The target is [ribosomal protein bS18]-alanine N-acetyltransferase from Microbacteriaceae.

Target sequence: MRLERASFPTDAWSEAMMREELASPHGYYVALEQGGRLAGYAGLRAPAGARDGDVQTIALDESARGRGLGRALLRTLLSKAHERRVREVFLEVRDDNPVARGLYASEGFVEAGRRPRYYQPDDVDAIVMRVDVPAWAAARGEDAVASGVNGGWCS

Starting minibinder: QKLSLYEALELFPELFAIMARVRKFLAKRGYTVRPVIPALSDVYKVDEDTVGYPISVDGGDNFQVYYNRKTGKIKLKDYDGEELEV

The predicted pose of the binder on its target:
């Protein structure tokens, strides 16, 4: 399983928009490949210096689920948001998806709003959730001793 | 019905261009669309030639975007059923 900066196939989609967004310093997309096939992808819109960022998507192929990869993708996006000094990150999640909502809550997301009947054709609300990025990063630093190996943690 | 990334782009190869047109259309009218890039995982097949996906704008409004690959038409439909053509 390999995580890499996204490089979507160009032969099946509009080149102009995708090239611009993938090359944009405001966006950040990663893809998981397994055996040369796309197993999942995630995207963040997080302009450097902006107060807010948004998760554009986190998606996993069915075969890649249940292995902690959703959390890994989320943490990759939030680490990038922290690097870009974003204060808050928002996402939408289906009201009827308790697994995803539980994942986000366990990473420090809290409900911030609701968009009625956002998901179709099922007619399901979107729950808007947000996280404080500096608090998220600080909590990980306390829990992830190995993360300080390369940079030293005593000044 | 919900589409995988490859299914959506195979059937509707211009989908990202359509999404950009919708965002530009709304931006010219003073609306800020969220998310900036709509999630492909939220794209659904309405019929053989039509795909739909959700967006929202500042102020809490949300729209379903419908694109028909045979006519080339793009429509925004709010919850009350009011439509805008892009």
């Amino acid at each position: 399983m390999r995580l890499e900066r996204a490089s979507f196939p160009t032969d099946a989609w509009s080149e102009a928009m995708m090239r611009e967004e993938l090359a944009s310093p405001h966006g950040y997309y990663v893809a998981l490949e397994q055996g040369g096939r796309l197993a999942g992808y995630a995207g963040l819109r997080a302009p450097a210096g902006a107060r807010d960022g948004d998760v554009q998507t986190i998606a996993l192929d069915e075969s890649a689920r249940g292995r902690g990869l959703g959390r890994a993708l989320l943490r990759t996006l939030l680490s990038k948001a922290h690097e870009r000094r974003v204060r808050e990150v928002f996402l939408e999640v289906r009201d009827d998806n308790p697994v995803a909502r539980g994942l986000y809550a366990s990473e420090g997301f809290v409900e911030a709003g609701r968009r009625p009947r956002y998901y179709q054709p099922d007619d399901v609300d979107a729950i808007v959730m947000r996280v404080d990025v500096p608090a998220w990063a600080a909590a990980r630093g306390e829990d992830a001793v190995a993360s300080g190996v390369n940079g030293g943690w005593c000044s | 019905q919900k589409l995988s990334l490859y299914e959506a782009l195979e059937l509707f190869p211009e989908l990202f261009a359509i999404m950009a047109r919708v965002r530009k259309f709304l931006a010219k009218r003073g609306y800020t669309v969220r998310p900036v890039i709509p999630a492909l995982s939220d794209v659904y097949k309405v019929d053989e030639d039509t795909v739909g996906y959700p967006i929202s704008v500042d102020g809490g409004d949300n729209f379903q975007v419908y694109y028909n690959r045979k006519t080339g038409k793009i429509k925004l439909k709010d919850y009350d059923g009011e439509e805008l053509e892009v």

All structures and outcomes here are computed predictions rather than measurements, and real binding may differ.

## Trial 1: Two charges and a proline

What do S41E, S56P and Y79R do to the starting design, our first reference?

Prediction: Together they are very harmful. In the reference, binder Ser41 grazes target Thr57, while Ser56 in strand 2 and Tyr79 in a loop hydrogen-bond to target Arg115 and Arg117, respectively. The variant cannot be placed reliably, so its contacts are unknown and no single edit takes the blame.

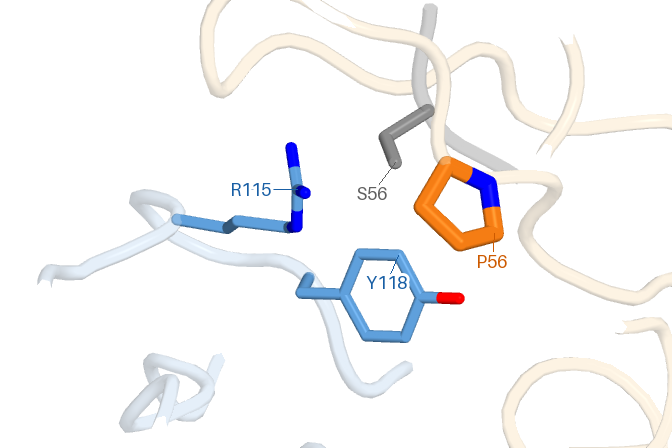
S56P overlaid on the earlier pose near target Arg115 and Tyr118, with the old side chain gray, the new one orange and target residues blue. Throughout, dashed lines are the polar contacts of just the one model drawn; the text follows the consensus of the predictions, so the two can differ.

## Trial 2: Acid to amide

Does D42N, which removes a loop charge, matter?

Prediction: It is harmless, and the reference stays. Binder Asn42 rests against target Tyr119 just as Asp42 does, suggesting that this contact needs no charge. Elsewhere, some contacts form and others break.

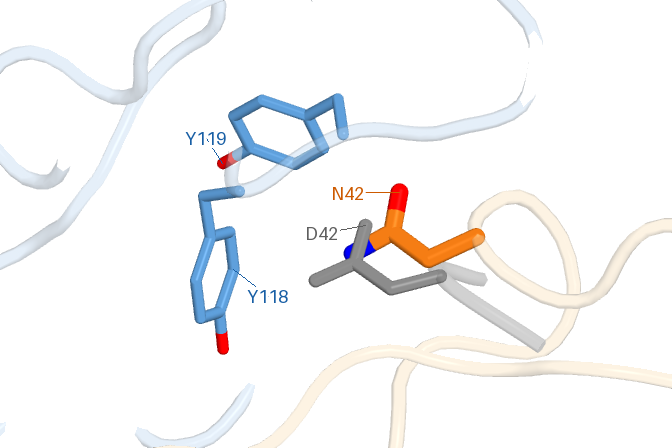
D42N beside target Tyr118 and Tyr119.

## Trial 3: Redistributing bulk

How do V36Y, Y44S and P54M fare together?

Prediction: The set is very harmful. In the reference, binder Val36 skims target Arg45 and Gln56, Tyr44 lies against target Gln120 and Pro121, and Pro54 meets target Tyr118. No dependable pose emerges afterward. Crowding at position 36 or lost ring packing on the strands could be responsible.

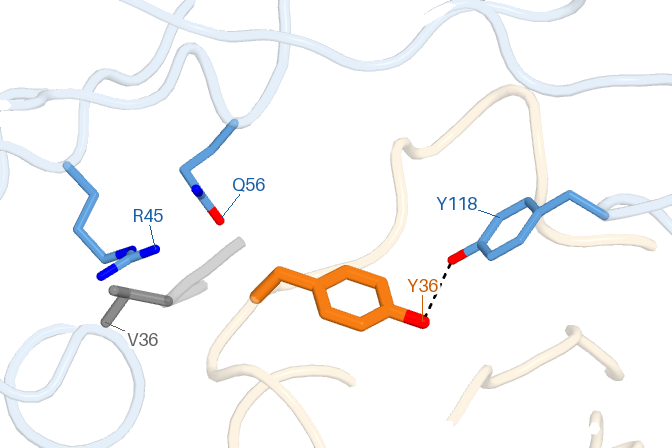
V36Y with target Arg45, Gln56 and Tyr118.

## Trial 4: Removing a hydroxyl

What about Y6F in helix 1?

Prediction: This edit is harmless, but is not kept. Binder Tyr6 hardly reaches target Leu38, whereas Phe6 packs against it. A nonpolar ring suits leucine, though the closer contact brings no clear advantage.

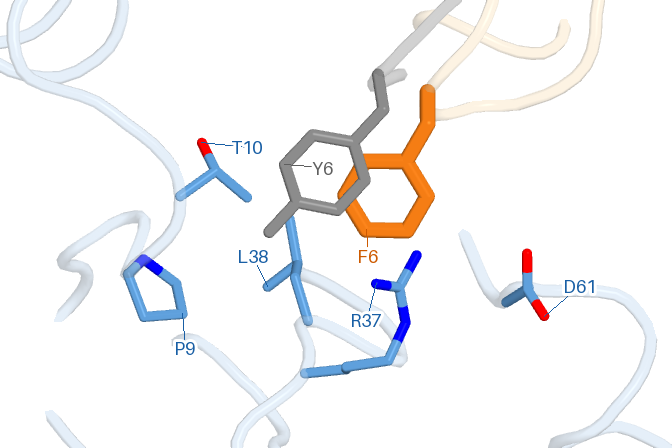
Y6F near target Arg37, Leu38 and Asp61.

## Trial 5: Methionine in strand 3

What happens with Q64M?

Prediction: The swap is harmful. Binder Gln64 hydrogen-bonds to the backbone of target Tyr118 and leans on Gln120. With Met64, the binder's placement becomes uncertain. Methionine has similar reach but no side-chain hydrogen-bond donor, which may explain the loss.

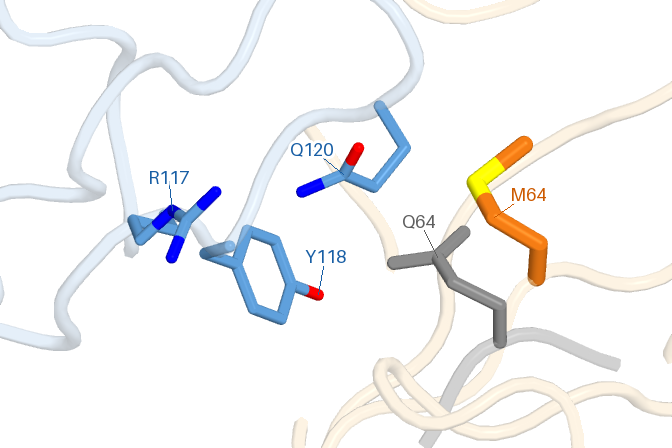
Q64M alongside target Arg117, Tyr118 and Gln120.

## Trial 6: Serine and proline

How does the binder respond to V36S with S56P?

Prediction: The pair is harmful. It removes binder Val36's light touch on target Arg45 and Gln56, along with the Ser56 hydroxyl that bonds to target Arg115. There is no trustworthy new pose to show what replaces them, and the two effects cannot be separated.

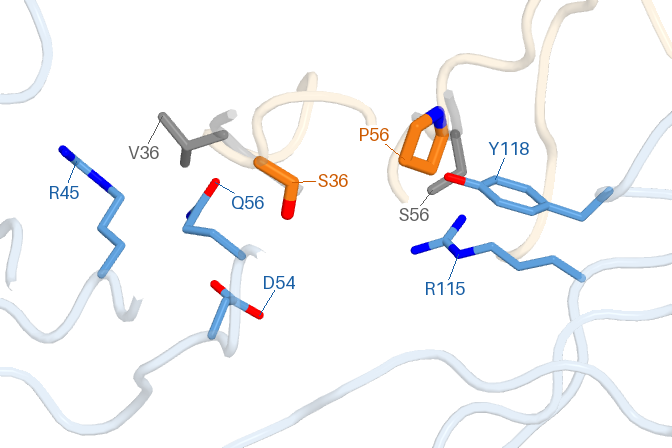
S56P and V36S with target Arg45, Gln56, Arg115 and Tyr118.

## Trial 7: A ring in the loop

What does I37F do?

Prediction: It is harmful. Binder Ile37 nestles against target Glu21 and Tyr29 while its backbone bonds to Gln56. The Phe37 variant has no convincing placement. Both side chains are hydrophobic, so the ring's size or shape may be the problem.

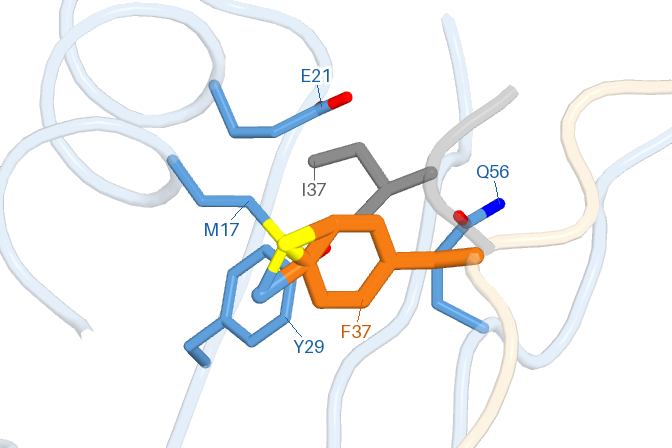
I37F among target Met17, Glu21, Tyr29 and Gln56.

## Trial 8: Rearranging charge

What is the effect of E14K, R34L and D42N?

Prediction: The combination is harmful. In the reference, binder Glu14 has no lasting contact, Arg34 forms a salt bridge with target Asp54, and Asp42 meets target Tyr119. The new pose is uncertain. Since D42N is tolerated alone, losing the salt bridge is a plausible cause, though E14K could contribute.

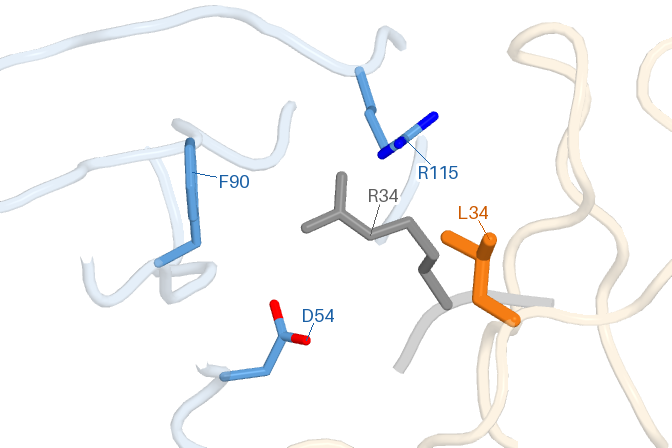
R34L near target Asp54, Phe90 and Arg115.

## Trial 9: Glutamate in helix 1

Does P13E make a difference?

Prediction: It is helpful, and the variant becomes the reference. Neither Pro13 nor Glu13 steadily touches the target, but the pose shifts. Binder Tyr6 and Leu9 engage target Leu38, and binder Phe16 trades target Trp13 for Glu21. Binder Ile37 leaves that glutamate, and Ser56 loses its hydrogen bond to target Arg115. Proline disrupts helical hydrogen bonding, so replacing it may let the helix settle differently.

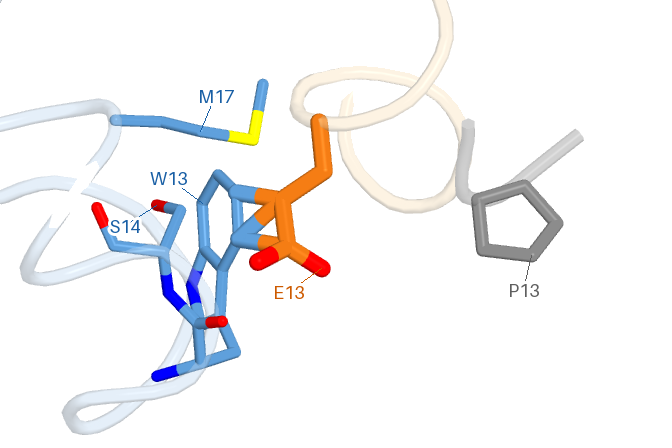
P13E near target Trp13, Ser14 and Met17, with the old binder overlaid on the new pose.

## Trial 10: Reversing a charge

How does R34E fare on the new reference?

Prediction: The reversal is very harmful. Binder Arg34 pairs with target Asp54 and makes a backbone hydrogen bond to target Arg45, despite their like charges. Glu34 leaves the pose unresolved. An acid might seem to suit Arg45, but losing the salt bridge and repelling Asp54 probably matter more.

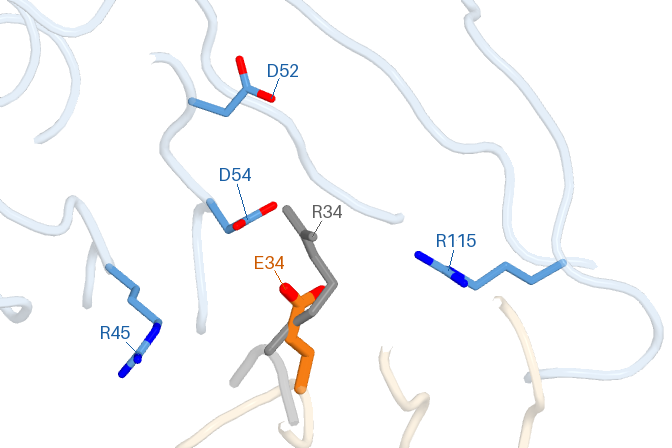
R34E with target Arg45, Asp52, Asp54 and Arg115.

## Trial 11: Small loop residues

What comes of R34A, V36A and A39S?

Prediction: These edits are harmful together. Binder Ala34 loses the salt bridge to target Asp54, and in a shifted pose position 36 moves from target Arg45 and Gln56 to Asp54. Binder Ser39 keeps alanine's packing on target Thr57 and adds hydrogen bonds to Thr57 and Gln56. The new bonds apparently cannot offset the losses, which include binder Ile37's contact with target Tyr29.

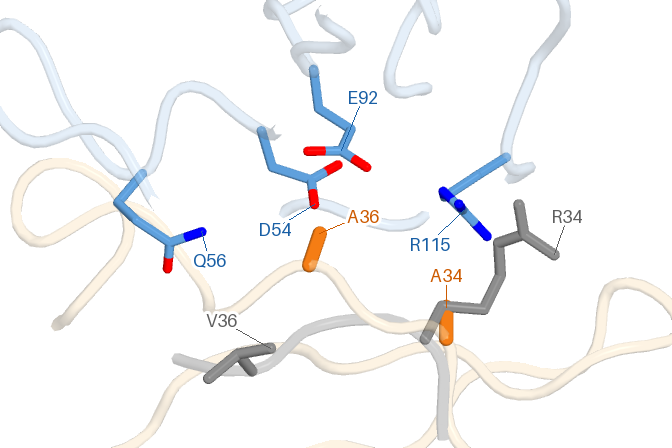
V36A and R34A near target Asp54, Gln56 and Arg115, with the old binder overlaid on the new pose.

## Trial 12: One proline out, one in

What if P35N accompanies S56P?

Prediction: This pairing is helpful, and both edits join the reference. Binder position 35 only brushes target Gln56 before and after. Where binder Ser56 packs against target Arg115 alone, Pro56 also reaches Glu92 and Tyr118. A backbone bond to Arg115 passes from binder Gly60 to Val57.

Unlike in trials 1 and 6, Ser56 has no hydrogen bond to the target left to lose, which may make proline easier to accept. The accompanying edits differ too, so the credit stays with the pair.

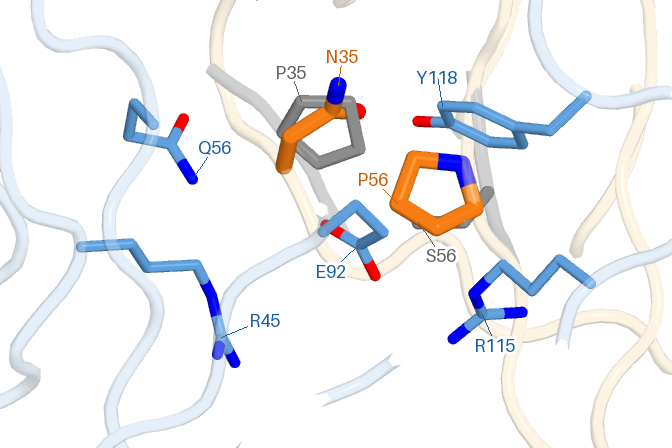
S56P and P35N with target Gln56, Glu92, Arg115 and Tyr118.

## Trial 13: The N-terminus and strand 3

Where do Q1I, L5F and N62D take the design?

Prediction: The result is harmful. Binder position 1 stays clear of the interface. Leu5 lightly touches a broad target patch including Leu38, Tyr41 and Leu60, while Phe5 settles on Leu38 alone. Binder Asp62 gains a salt bridge to target Arg115 but gives up asparagine's bond to the Pro116 backbone, and binder Asp61 loses its backbone bond to Arg115. Those losses may outweigh the new charge pair.

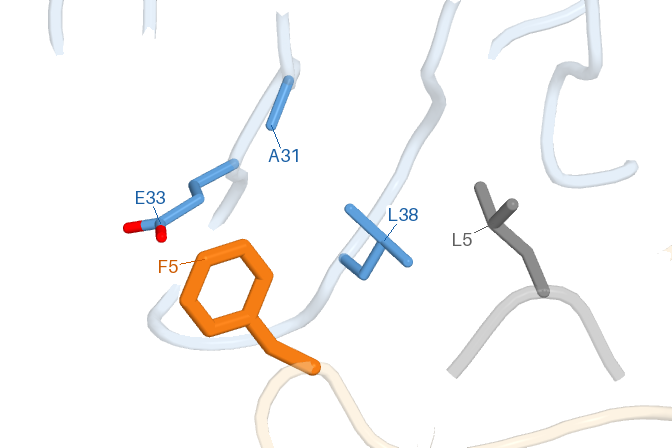
L5F near target Ala31, Glu33 and Leu38, with the old binder overlaid on the new pose.

## Trial 14: Trading hydroxyls

How much do F12Y and Y44F matter?

Prediction: They are very harmful as a pair. Binder Phe12 packs against target Tyr41, but Tyr12 holds no steady contact. Binder Phe44 retains tyrosine's contacts with target Gln120 and Pro121. This hints that a hydroxyl fits poorly at position 12, although neither edit is tested alone.

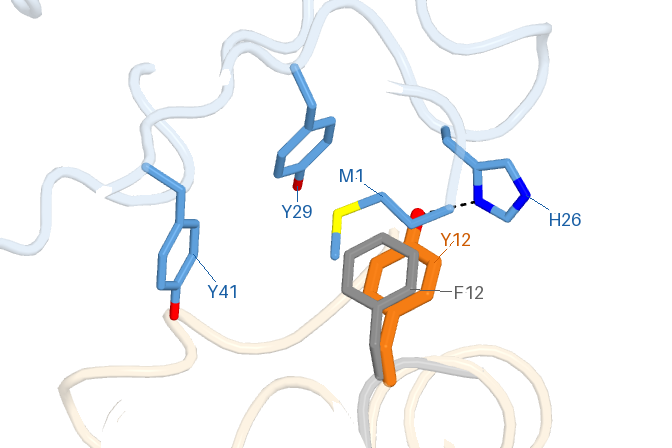
F12Y with target His26, Tyr29 and Tyr41.

## Trial 15: Moving leucines

What follows from L9G, L40Y and D42L?

Prediction: The outcome is very harmful. Binder Gly9 loses leucine's packing on target Leu38 and may loosen the helix. Binder Tyr40 still meets target Tyr41 but lacks Leu40's backbone bond to target Thr57, and binder Phe12 loses Tyr41, perhaps through crowding. Position 42 keeps its contact with target Tyr119.

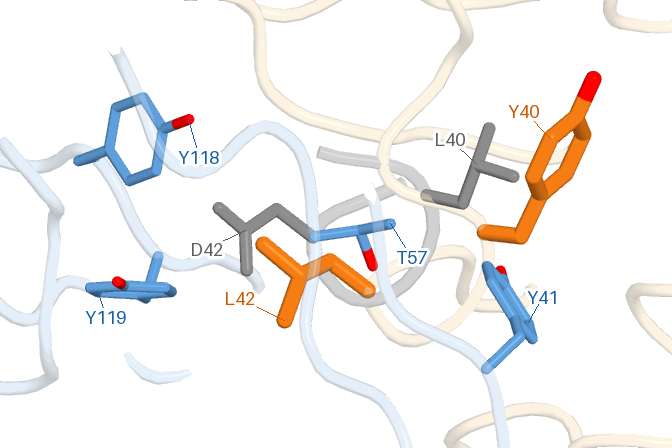
L40Y and D42L beside target Tyr41, Thr57, Tyr118 and Tyr119.

## Trial 16: A longer loop side chain

What does S41E do by itself?

Prediction: The edit is helpful and enters the reference. Binder Ser41 scarcely reaches target Ile58. Glu41 hydrogen-bonds to that residue's backbone and to Thr57, and packs against Ala59. Its length probably brings hydrogen-bond acceptors within range of these target groups, a benefit not apparent in trial 1's combination.

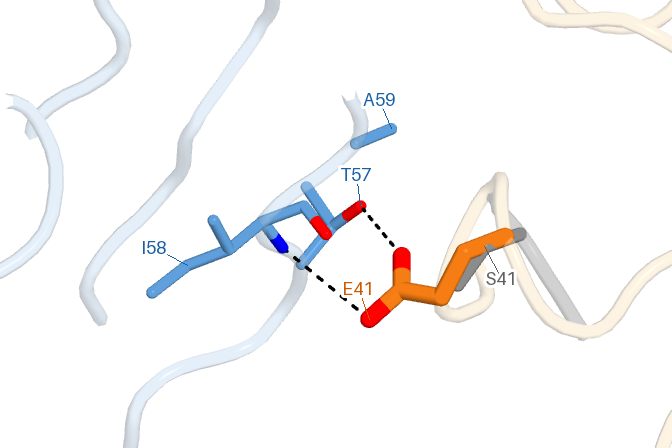
S41E next to target Thr57, Ile58 and Ala59.

## Trial 17: Three polar side chains

How do V36S, Q64N and Y79R work out?

Prediction: The trio is helpful and is carried forward. Binder Ser36 keeps valine's backbone bond to target Gln56 and adds a hydrogen bond to Arg45. Binder Asn64 preserves glutamine's contacts with target Tyr118 and Gln120. Binder Arg79 rests on target Pro116, as Tyr79 does, and adds a backbone bond to Arg117. Binder Ile37 also regains its bond to target Gln56. The added bonds may explain the gain, but no edit is isolated.

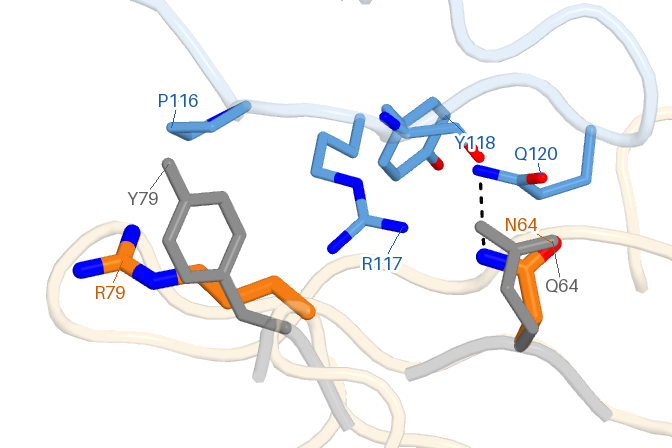
Q64N and Y79R with target Pro116, Arg117, Tyr118 and Gln120.

## What this target wants

The best design carries P13E, P35N, V36S, S41E, S56P, Q64N and Y79R. Together they are predicted to be very helpful relative to the start, and the interface is modelled with confidence.

Final sequence: QKLSLYEALELFEELFAIMARVRKFLAKRGYTVRNSIPALEDVYKVDEDTVGYPIPVDGGDNFNVYYNRKTGKIKLKDRDGEELEV

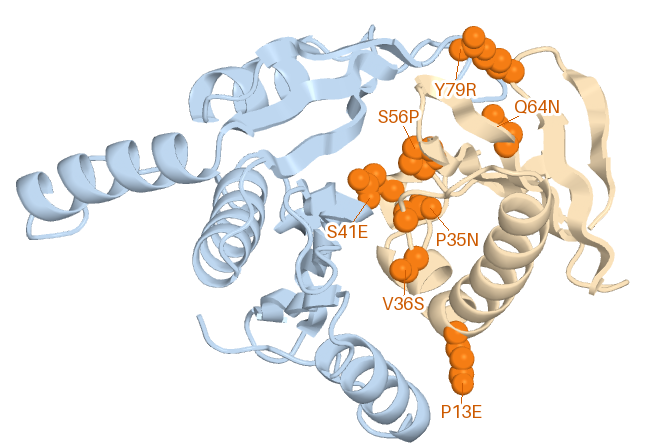
The final complex, with the target pale blue, the binder pale orange and side chains that differ from the start as orange spheres.

Against target Leu38 and Tyr41, the predictions favor hydrophobic packing from binder Leu5, Leu9, Phe12 and Leu40, with either tyrosine or phenylalanine at position 6. In the supporting helix, glutamate is preferred to proline at 13.

Along target Asp54 to Ala59, they favor a loop rich in polar contacts. Binder Arg34 supplies the salt bridge, the backbones of Ser36, Ile37 and Leu40 bond to target Gln56 and Thr57, and Glu41 adds a long hydrogen-bond acceptor.

Along target Arg115 to Pro121, the favored design packs rings at binder positions 44, 54 and 56, offers an amide at 64 to the target backbone, and bonds through the backbones of Val57, Asp61 and Arg79.

The predictions argue most directly against an acid at binder position 34, phenylalanine at 37 and methionine at 64. Combined edits also cast doubt on neutral residues at 34, glycine at 9 and tyrosine at 12 or 40. Such evidence deserves caution: S41E, S56P, V36S and Y79R all appear in harmful combinations, yet all belong to the design the predictions favor most.